# Shaping a minibinder against an ArsR-type helix-turn-helix protein

The site on this target, an HTH arsR-type domain-containing protein, gives a binder little to grip. It is largely helical, with small serine, threonine and alanine side chains bordered by long, flexible glutamine, lysine and arginine. A binder has to cover the modest nonpolar surface while satisfying the polar groups that it takes away from water.

Target sequence: MTLDIDAIHKALANPVRREILGWLREPYAHFSDQELPLDHGVCAGKIDAHCGLSQSTVSAHLAALQRAGLVTSKRVGQWVFFKRNEAVIQAFLEHMNTDL

Starting binder, 93 residues: SNQLPYYEVDARVEALDEYYSVASAVLTIDGVEYSAVFNTGADEDYEDYEYDAMPYFEDGYTHVAVLDDDDIVYVFEFEDGELSLIDEYPLNQ

Co-folded model of the target and the binder:
């Protein structure tokens, strides 16, 4: 597993992206209105409704999070579902603990 | 093969000539590429510019959101076999 440290720092430097990561930590608490099982992750449309932002804006935020490796996505038909990438997040926290 | 179309999105920088490049969104559906230009630059750092792309579905059409290093969002809609830039705005929300 290779961390893109600069991408991670850039992604975390935005409060909306930090909030999205926080909500994805507790998907059953924040996205209980999703009809599809949360086992696959949270659908992008639920994230944009929760943010109160446009779908294009939230998709841009999710793209930055995904490029940083902080979320993973699963595509089913036309829908994309997102989860936190706990392995990457944990590796990044260890990097911060060790190198800063 | 799957009964549902596979699609991927990317943003690509290609040289126009020795000094200029174009940046394009690329939507690939079942191995067929559709592209639209969103930027042209004469910047020496242009090849190190990173773009993040994400598909989404809205109003019956596939869209692509592209985010550049300057936090500008470019929005594309795929309609009738054509990918088109339909919006551009700064990400300050």
């Amino acid at each position: 597993m290779t961390l893109d440290i600069d991408a991670i720092h850039k992604a975390l430097a935005n409060p909306v992206r930090r909030e999205i990561l926080g909500w994805l930590r507790e998907p059953y608490a924040h996205f209980s209105d999703q009809e599809l099982p949360l086992d696959h992750g949270v659908c992008a449309g639920k994230i944009d409704a929760h943010c109160g932002l446009s779908q294009s804006t939230v998709s841009a935020h999710l793209a930055a999070l995904q490029r940083a490796g902080l979320v993973t996505s699963k595509r089913v038909g036309q829908w994309v579902f997102f989860k936190r990438n706990e392995a990457v997040i944990q590796a990044f926290l260890e990097h911060m603990n060790t190198d800063l | 093969s799957n009964q549902l179309p596979y699609y991927e999105v990317d943003a690509r920088v290609e040289a126009l000539d020795e000094y200029y490049s174009v940046a394009s969104a690329v939507l690939t559906i079942d191995g067929v590429e559709y592209s639209a230009v969103f930027n042209t630059g004469a910047d020496e750092d242009y090849e190190d510019y990173e773009y993040d792309a994400m598909p989404y579905f809205e109003d019956g059409y596939t869209h692509v959101a592209v985010l550049d290093d300057d936090d500008i969002v470019y929005v594309f809609e795929f309609e009738d076999g054509e990918l088109s830039l339909i919006d551009e705005y700064p990400l300050n929300q």

All structures and binding outcomes here are computed predictions about the interface, and none has been tested by experiment. Each round alters the running best, which is replaced only when a variant is predicted to outdo it.

## Round 1: L67E and V73A

Binder Leu67 grazes target Arg17, Ala60 and Ala64, while Val73, on the binder's next strand, rests against that same Ala60. The L67E and V73A variant is predicted to lose much of its affinity for the target. No reliable pose emerges. A charge beside the target's alanines or a shorter nonpolar side chain could each be costly, but their effects cannot be separated.

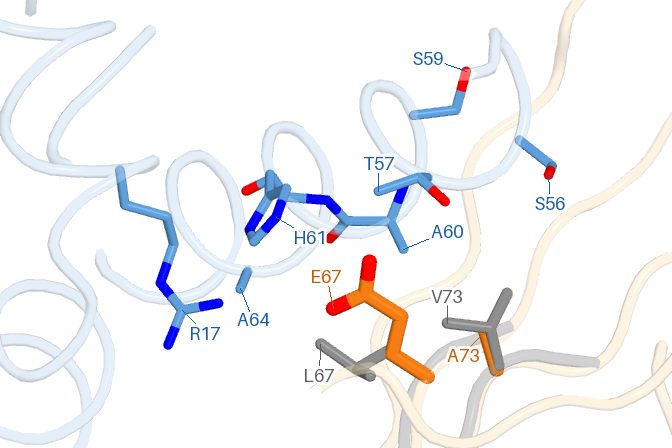
L67E and V73A overlaid on the earlier pose, with old side chains gray, new ones orange and target residues, including Arg17, Ala60 and Ala64, blue. These views use one predicted model apiece and draw its polar contacts as dashes; the text goes by what most predictions agree on, which may be fewer bonds.

## Round 2: Y6F and A53K

Binder Tyr6 brushes target Arg75, and binder Ala53 just reaches target Ala63. Versus the running best, Y6F with A53K is expected to bind far worse. The binder cannot be placed with confidence. A long, positive lysine may fit poorly beside the helix, though the missing tyrosine hydroxyl could also matter.

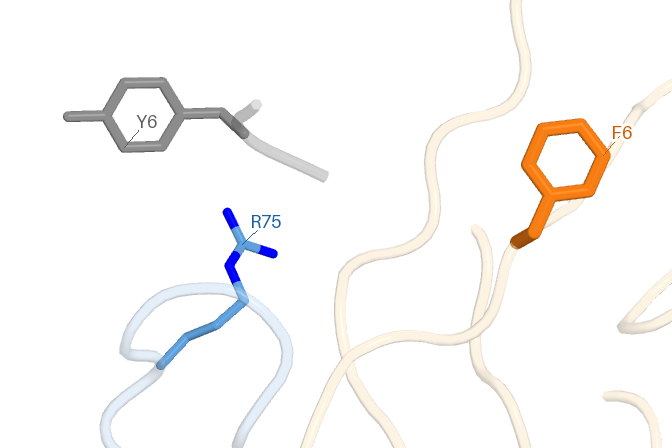
Y6F near target Arg75, overlaid on the earlier pose.

## Round 3: L91V

Leu91, in a binder loop, lies against target His61. The predicted effect of L91V on binding, judged against the running best, is a large reduction. The complex has no dependable structure, but valine is a carbon shorter and may fail to reach the histidine ring.

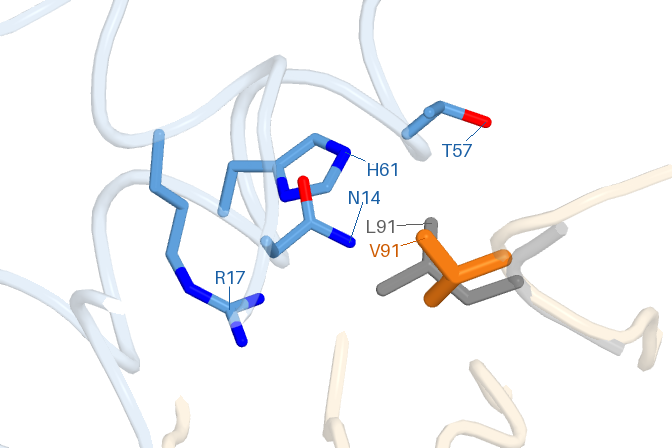
L91V near target Thr57 and His61, overlaid on the earlier pose.

## Round 4: A65W

Ala65 sits on a binder strand and touches target Ser59. What A65W is predicted to do to binding is weaken it severely. The variant finds no convincing pose, probably because an indole ring cannot fit where a methyl group meets the helix.

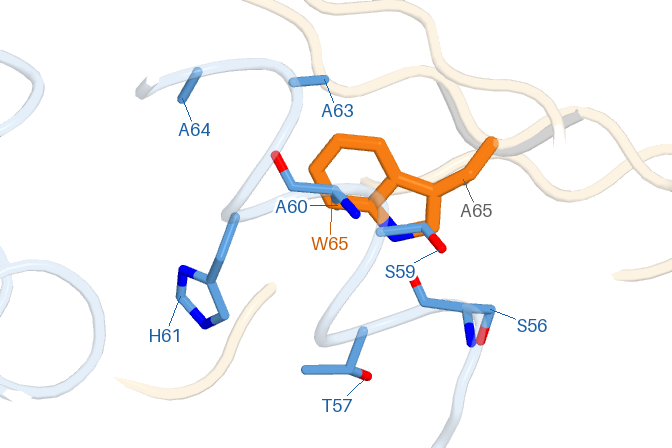
A65W near target Ser56, Ser59 and Ala60, overlaid on the earlier pose.

## Round 5: F57H

Binder Phe57 leans on target Gln78 and hydrogen bonds through its backbone to target Gln55. With F57H, predicted binding weakens sharply. The binder's placement becomes uncertain. Histidine could make the same backbone bond, so its smaller, more polar ring is the likelier cause.

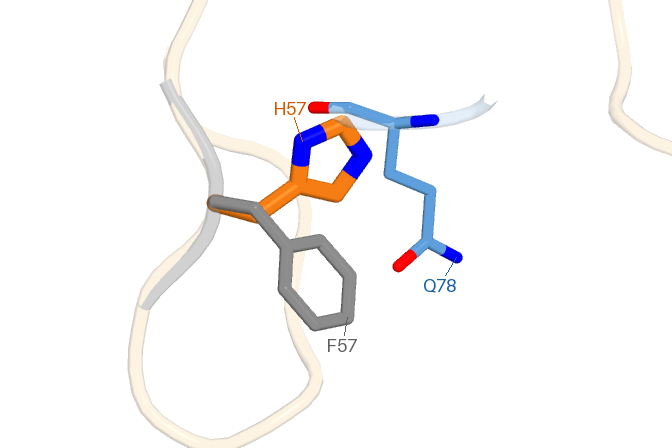
F57H beside target Gln78, overlaid on the earlier pose.

## Round 6: Y51F and L91I

In the binder's loops, Tyr51 skims target Arg67 and Leu91 meets target His61. The Y51F and L91I variant is predicted to gain affinity for the target, and both changes are carried forward. The backbone of Phe51 now hydrogen bonds to Arg67, while Ile91 keeps the His61 contact. The new bond or a better fit of isoleucine may be responsible, but neither change is tested alone.

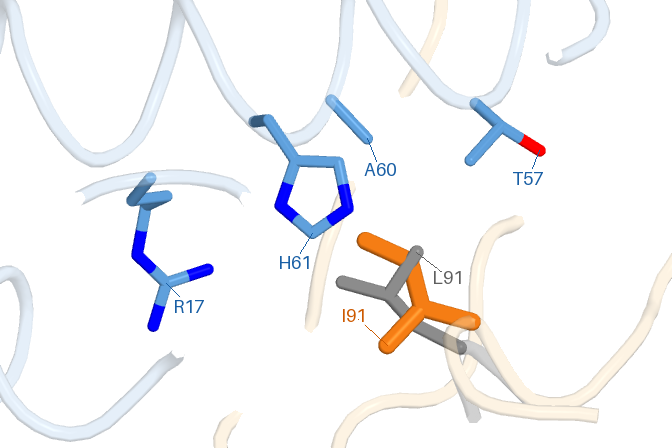
L91I with target Arg17, Thr57, Ala60 and His61.

## Round 7: D52P

Binder loop residue Asp52 lies across target Ala63, Ala64 and Arg67, forming a salt bridge with the arginine. Versus the running best, D52P is predicted to bind far better, and it is kept. Proline covers the same residues without the salt bridge. Elsewhere, binder Glu58 now meets target Gln55, and the backbone of binder Asp69 bonds to target Lys10. A compact nonpolar ring probably suits the alanines better than a carboxylate does, and it may also stiffen the loop.

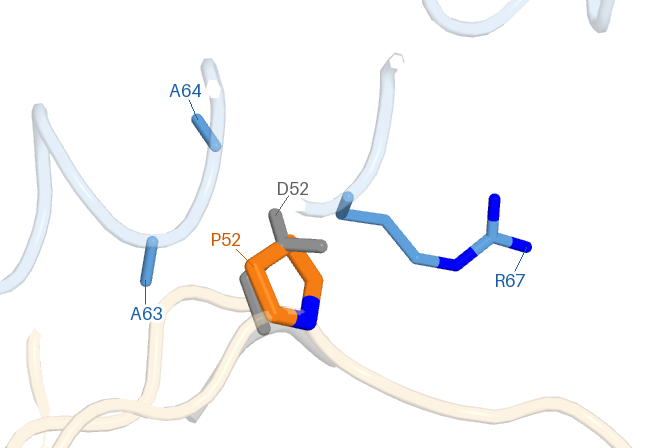
D52P against target Ala63, Ala64 and Arg67.

## Round 8: L4E

In the running best, binder Leu4 makes only glancing contact with target Arg75. The computed effect of L4E on binding is about neutral, so leucine stays. Glu4 touches target Gly77 and hydrogen bonds to the backbone of target Gln78, gains that may only repay the cost of taking water from its charge.

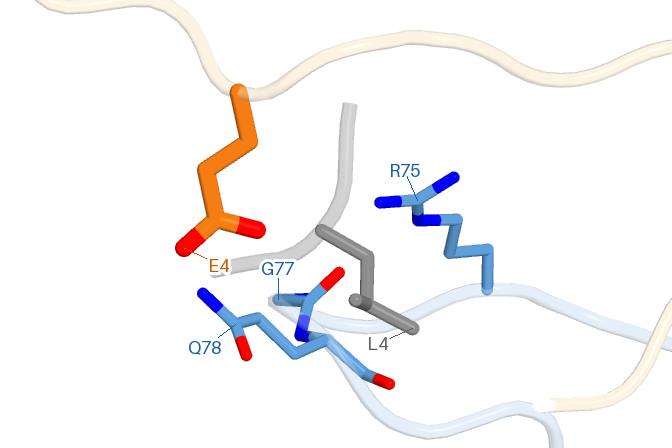
L4E near target Arg75, Gly77 and Gln78, with the old binder overlaid on the new pose.

## Round 9: L4F and Y89R

Binder Leu4 brushes target Arg75, while binder Tyr89 hydrogen bonds to target Ser56 and Thr57, including the threonine's backbone. What L4F and Y89R are expected to do to binding is weaken it greatly. No trustworthy pose results. Flexible arginine may be unable to reproduce the tyrosine's bonds, although a contribution from Phe4 cannot be excluded.

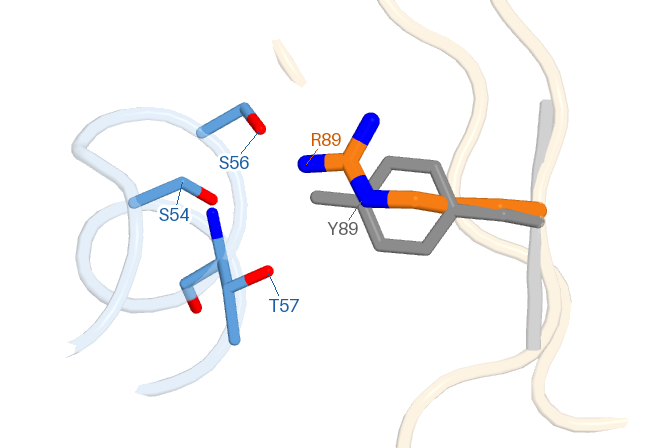
Y89R near target Ser54, Ser56 and Thr57, overlaid on the earlier pose.

## Round 10: S1P

Ser1, at the binder's amino terminus, has no lasting contact with the target. With S1P, predicted binding holds roughly steady, and the change is not kept. Proline is just as detached, which probably explains the indifference. Binder Ile91 picks up a contact with target Thr57, to no evident benefit.

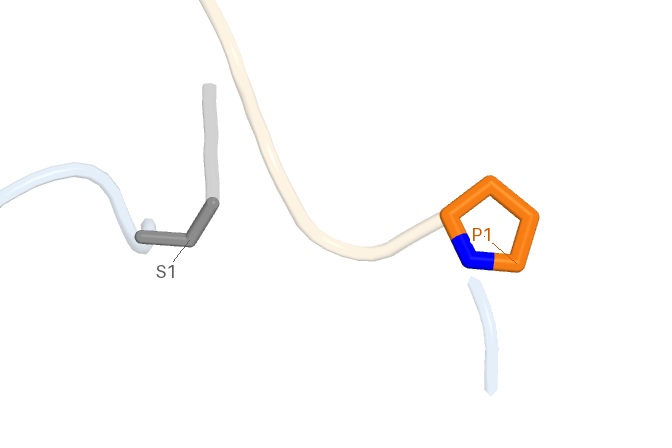
S1P with the old binder overlaid on the new pose and no target residue close enough to draw.

## Round 11: E58S and L67I

Binder Glu58 rests on target Gln55, and binder Leu67 grazes target Arg17, Ala60 and Ala64. The E58S and L67I variant is expected to keep about the affinity of the running best, which stays in place. Ser58 hydrogen bonds to Gln55, Ile67 retains leucine's light contacts, and binder Ile91 again reaches target Thr57. Both substitutions look like even trades, though they could be offsetting each other.

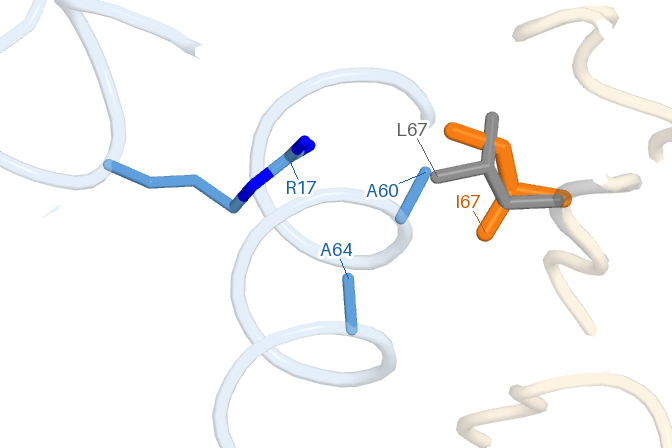
L67I beside target Arg17, Ala60 and Ala64.

## Round 12: A65Y and D69V

Binder Ala65 now sits against target Ser59 and Ala60, and the backbone of binder Asp69 bonds to target Lys10. Versus the running best, A65Y with D69V is predicted to bind far worse. Val69 preserves the backbone bond. Tyr65 hydrogen bonds to target Gln55 and touches Gln55, Ser56 and Ser59, but binder Met54 loses Ser59 and binder Tyr56 loses both serines. The large ring seems to displace its neighbors, although D69V may share the blame.

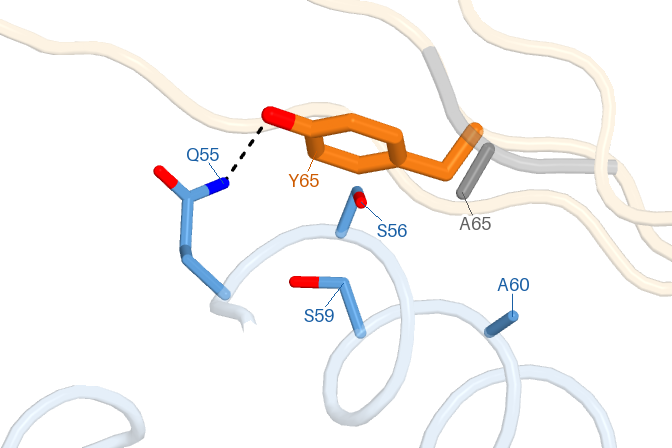
A65Y with target Gln55, Ser56, Ser59 and Ala60.

## Round 13: P52W

Binder Pro52 covers target Ala63, Ala64 and Arg67. The modelled effect of P52W on binding, judged against the running best, is a reduction. Trp52 reaches target Lys10 but leaves Ala64, and binder Asp69 loses its bond to Lys10. New contacts from binder Leu4, Leu67 and Asn92 to target Gly77, Ala60 and Asn14, respectively, do not compensate. Proline's close fit or backbone restraint is probably worth more.

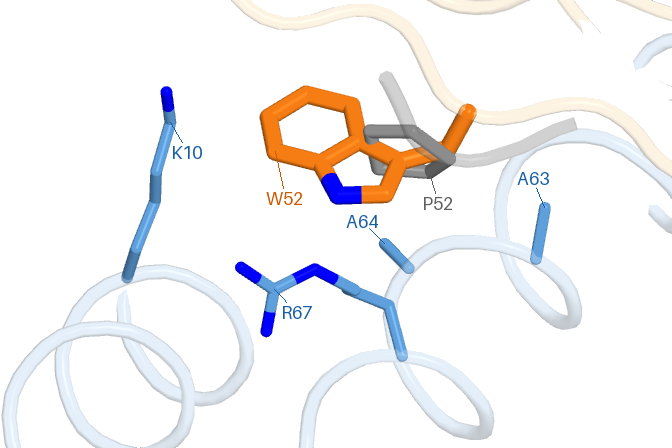
P52W among target Lys10, Ala63, Ala64 and Arg67.

## Round 14: E8N and Y89R

Glu8, on the binder's first strand, makes no persistent target contact, whereas binder Tyr89 bonds to target Ser56 and Thr57. What E8N and Y89R are predicted to do to binding is weaken it drastically. The pose is unresolved. Y89R has now fared badly alongside different changes, which points to the loss of tyrosine without isolating it.

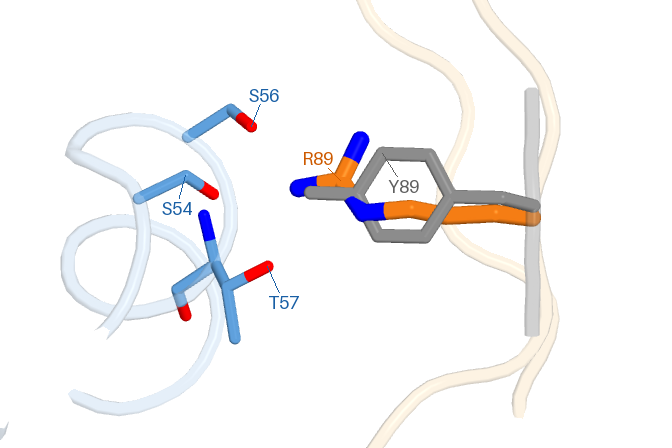
Y89R overlaid on the earlier pose beside target Ser54, Ser56 and Thr57.

## Round 15: P52Y

Binder Pro52 lies over target Ala63, Ala64 and Arg67. With P52Y, computed binding weakens. Tyr52 keeps those contacts and hydrogen bonds to target Lys10, which loses its bond to binder Asp69. Binder Leu4, Phe57 and Leu67 gain contacts with target Gly77, Gln78 and Ala60, respectively. The contacts alone do not explain the decline, so a less rigid loop is a plausible cause.

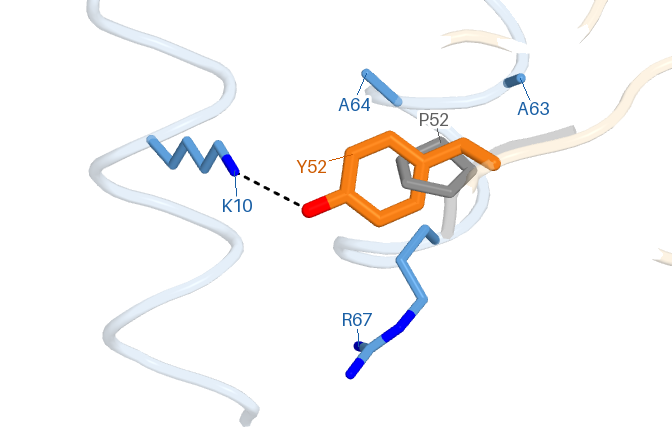
P52Y with target Lys10, Ala63, Ala64 and Arg67.

## Round 16: D69Q

Asp69, in a binder loop, reaches target Lys10 through a backbone hydrogen bond. The D69Q variant is predicted to keep roughly the affinity of the running best, and it is not adopted. Gln69 has no stable target contact. Both the bond and the negative charge therefore seem dispensable, making that bond's loss an unlikely explanation for P52W and P52Y.

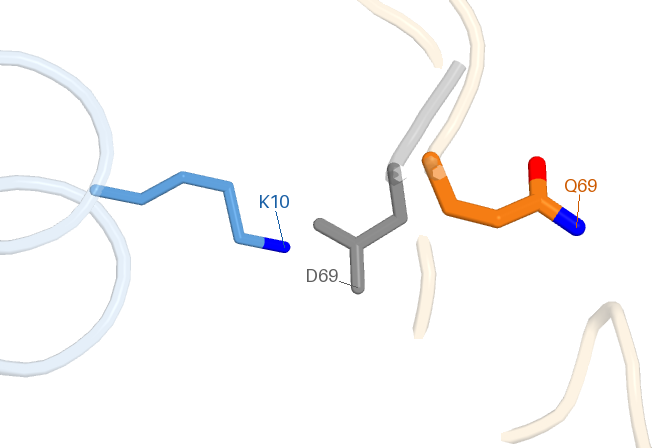
D69Q near target Lys10.

## Round 17: A65M

The methyl group of binder Ala65 fits against target Ser59 and Ala60. Versus the running best, A65M is expected to bind far worse. Met65 touches the same residues, but binder Met54, Tyr56 and Val73 lose target Gln66, Ser59 and Ala60, respectively. Even a flexible side chain appears to wedge the sheet away from the helix, consistent with the tryptophan and tyrosine variants.

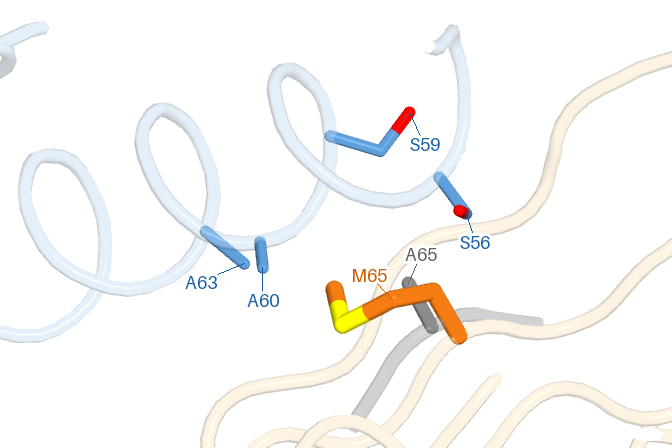
A65M against target Ser56, Ser59, Ala60 and Ala63.

## Round 18: M54Y and Y89F

Binder Met54 nestles among target Ser59, Leu62, Ala63, Gln66 and Phe82, and binder Tyr89 bonds to target Ser56 and Thr57. The predicted effect of M54Y with Y89F on binding is a large reduction. Tyr54 no longer contacts Leu62 or Gln66, perhaps because its rigid ring cannot follow the surface. Phe89, lacking the hydroxyl, only skims Ser56 and Thr57. Either loss could account for the result.

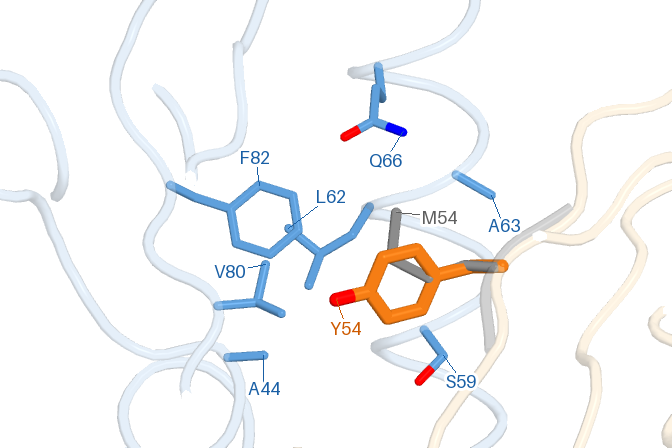
M54Y among target Ser59, Leu62, Ala63, Gln66 and Phe82.

## Round 19: I91Q

Binder Ile91 presses on target His61. What I91Q is predicted to do to binding is weaken it substantially. Gln91 still touches His61 and adds a hydrogen bond to target Arg17, so no missing contact explains this. A polar amide probably makes a poor substitute for hydrocarbon against the ring.

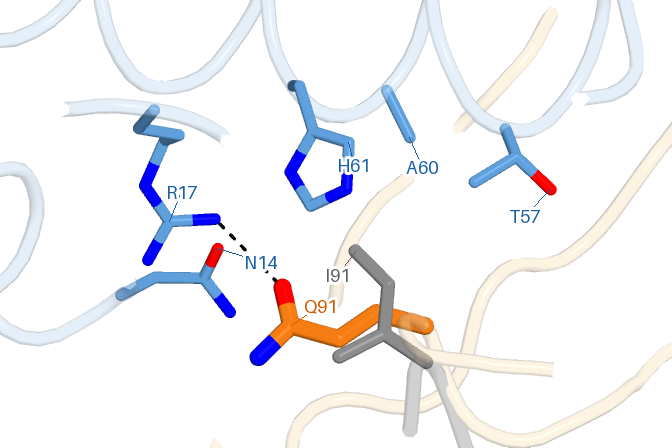
I91Q near target Arg17, Thr57 and His61.

## The design with Y51F, D52P and L91I

The best design overall comes from round 7 and carries Y51F, D52P and L91I. It is predicted to bind far better than the start, with a confidently modelled interface.

Final sequence: SNQLPYYEVDARVEALDEYYSVASAVLTIDGVEYSAVFNTGADEDYEDYEFPAMPYFEDGYTHVAVLDDDDIVYVFEFEDGELSLIDEYPINQ

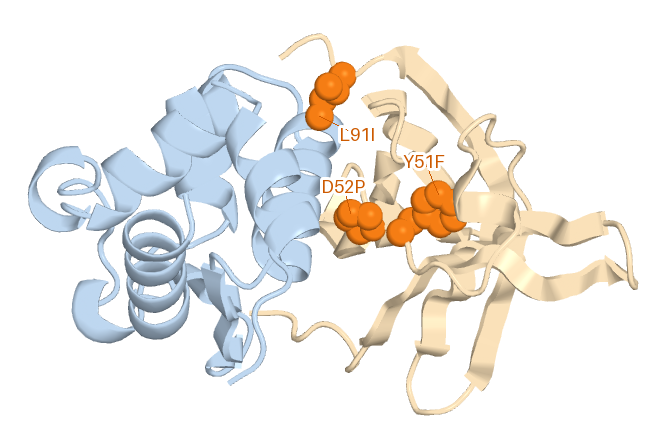
The whole final complex, with the target pale blue, the binder pale orange and the side chains changed by Y51F, D52P and L91I as orange spheres.

## What this target wants from a binder

The predictions favor a sheet that lies close against the target helix running from Gln55 to Arg67. At its center they favor a very small side chain, binder Ala65, which appears to let binder Met54, Tyr56 and Val73 reach the target. Proline is preferred at binder position 52, over target Ala63 and Ala64, and a nonpolar side chain the size of leucine or isoleucine at 91, against target His61. Phenylalanine is preferred to histidine at binder position 57, whose backbone bonds to target Gln55. Binder Tyr89 seems to supply the polar anchor at target Ser56 and Thr57, although it, Met54 and Val73 are only ever altered alongside other residues.

Binder positions 1, 4, 58 and 69 show some tolerance, as does 67 for a similar nonpolar residue. The predictions disfavor bulk at 65, aspartate or large aromatics at 52, a shorter or polar residue at 91, and probably any loss of the tyrosine hydroxyl at 89. Across these variants, close fit tends to count for more in predicted binding than an added hydrogen bond or salt bridge.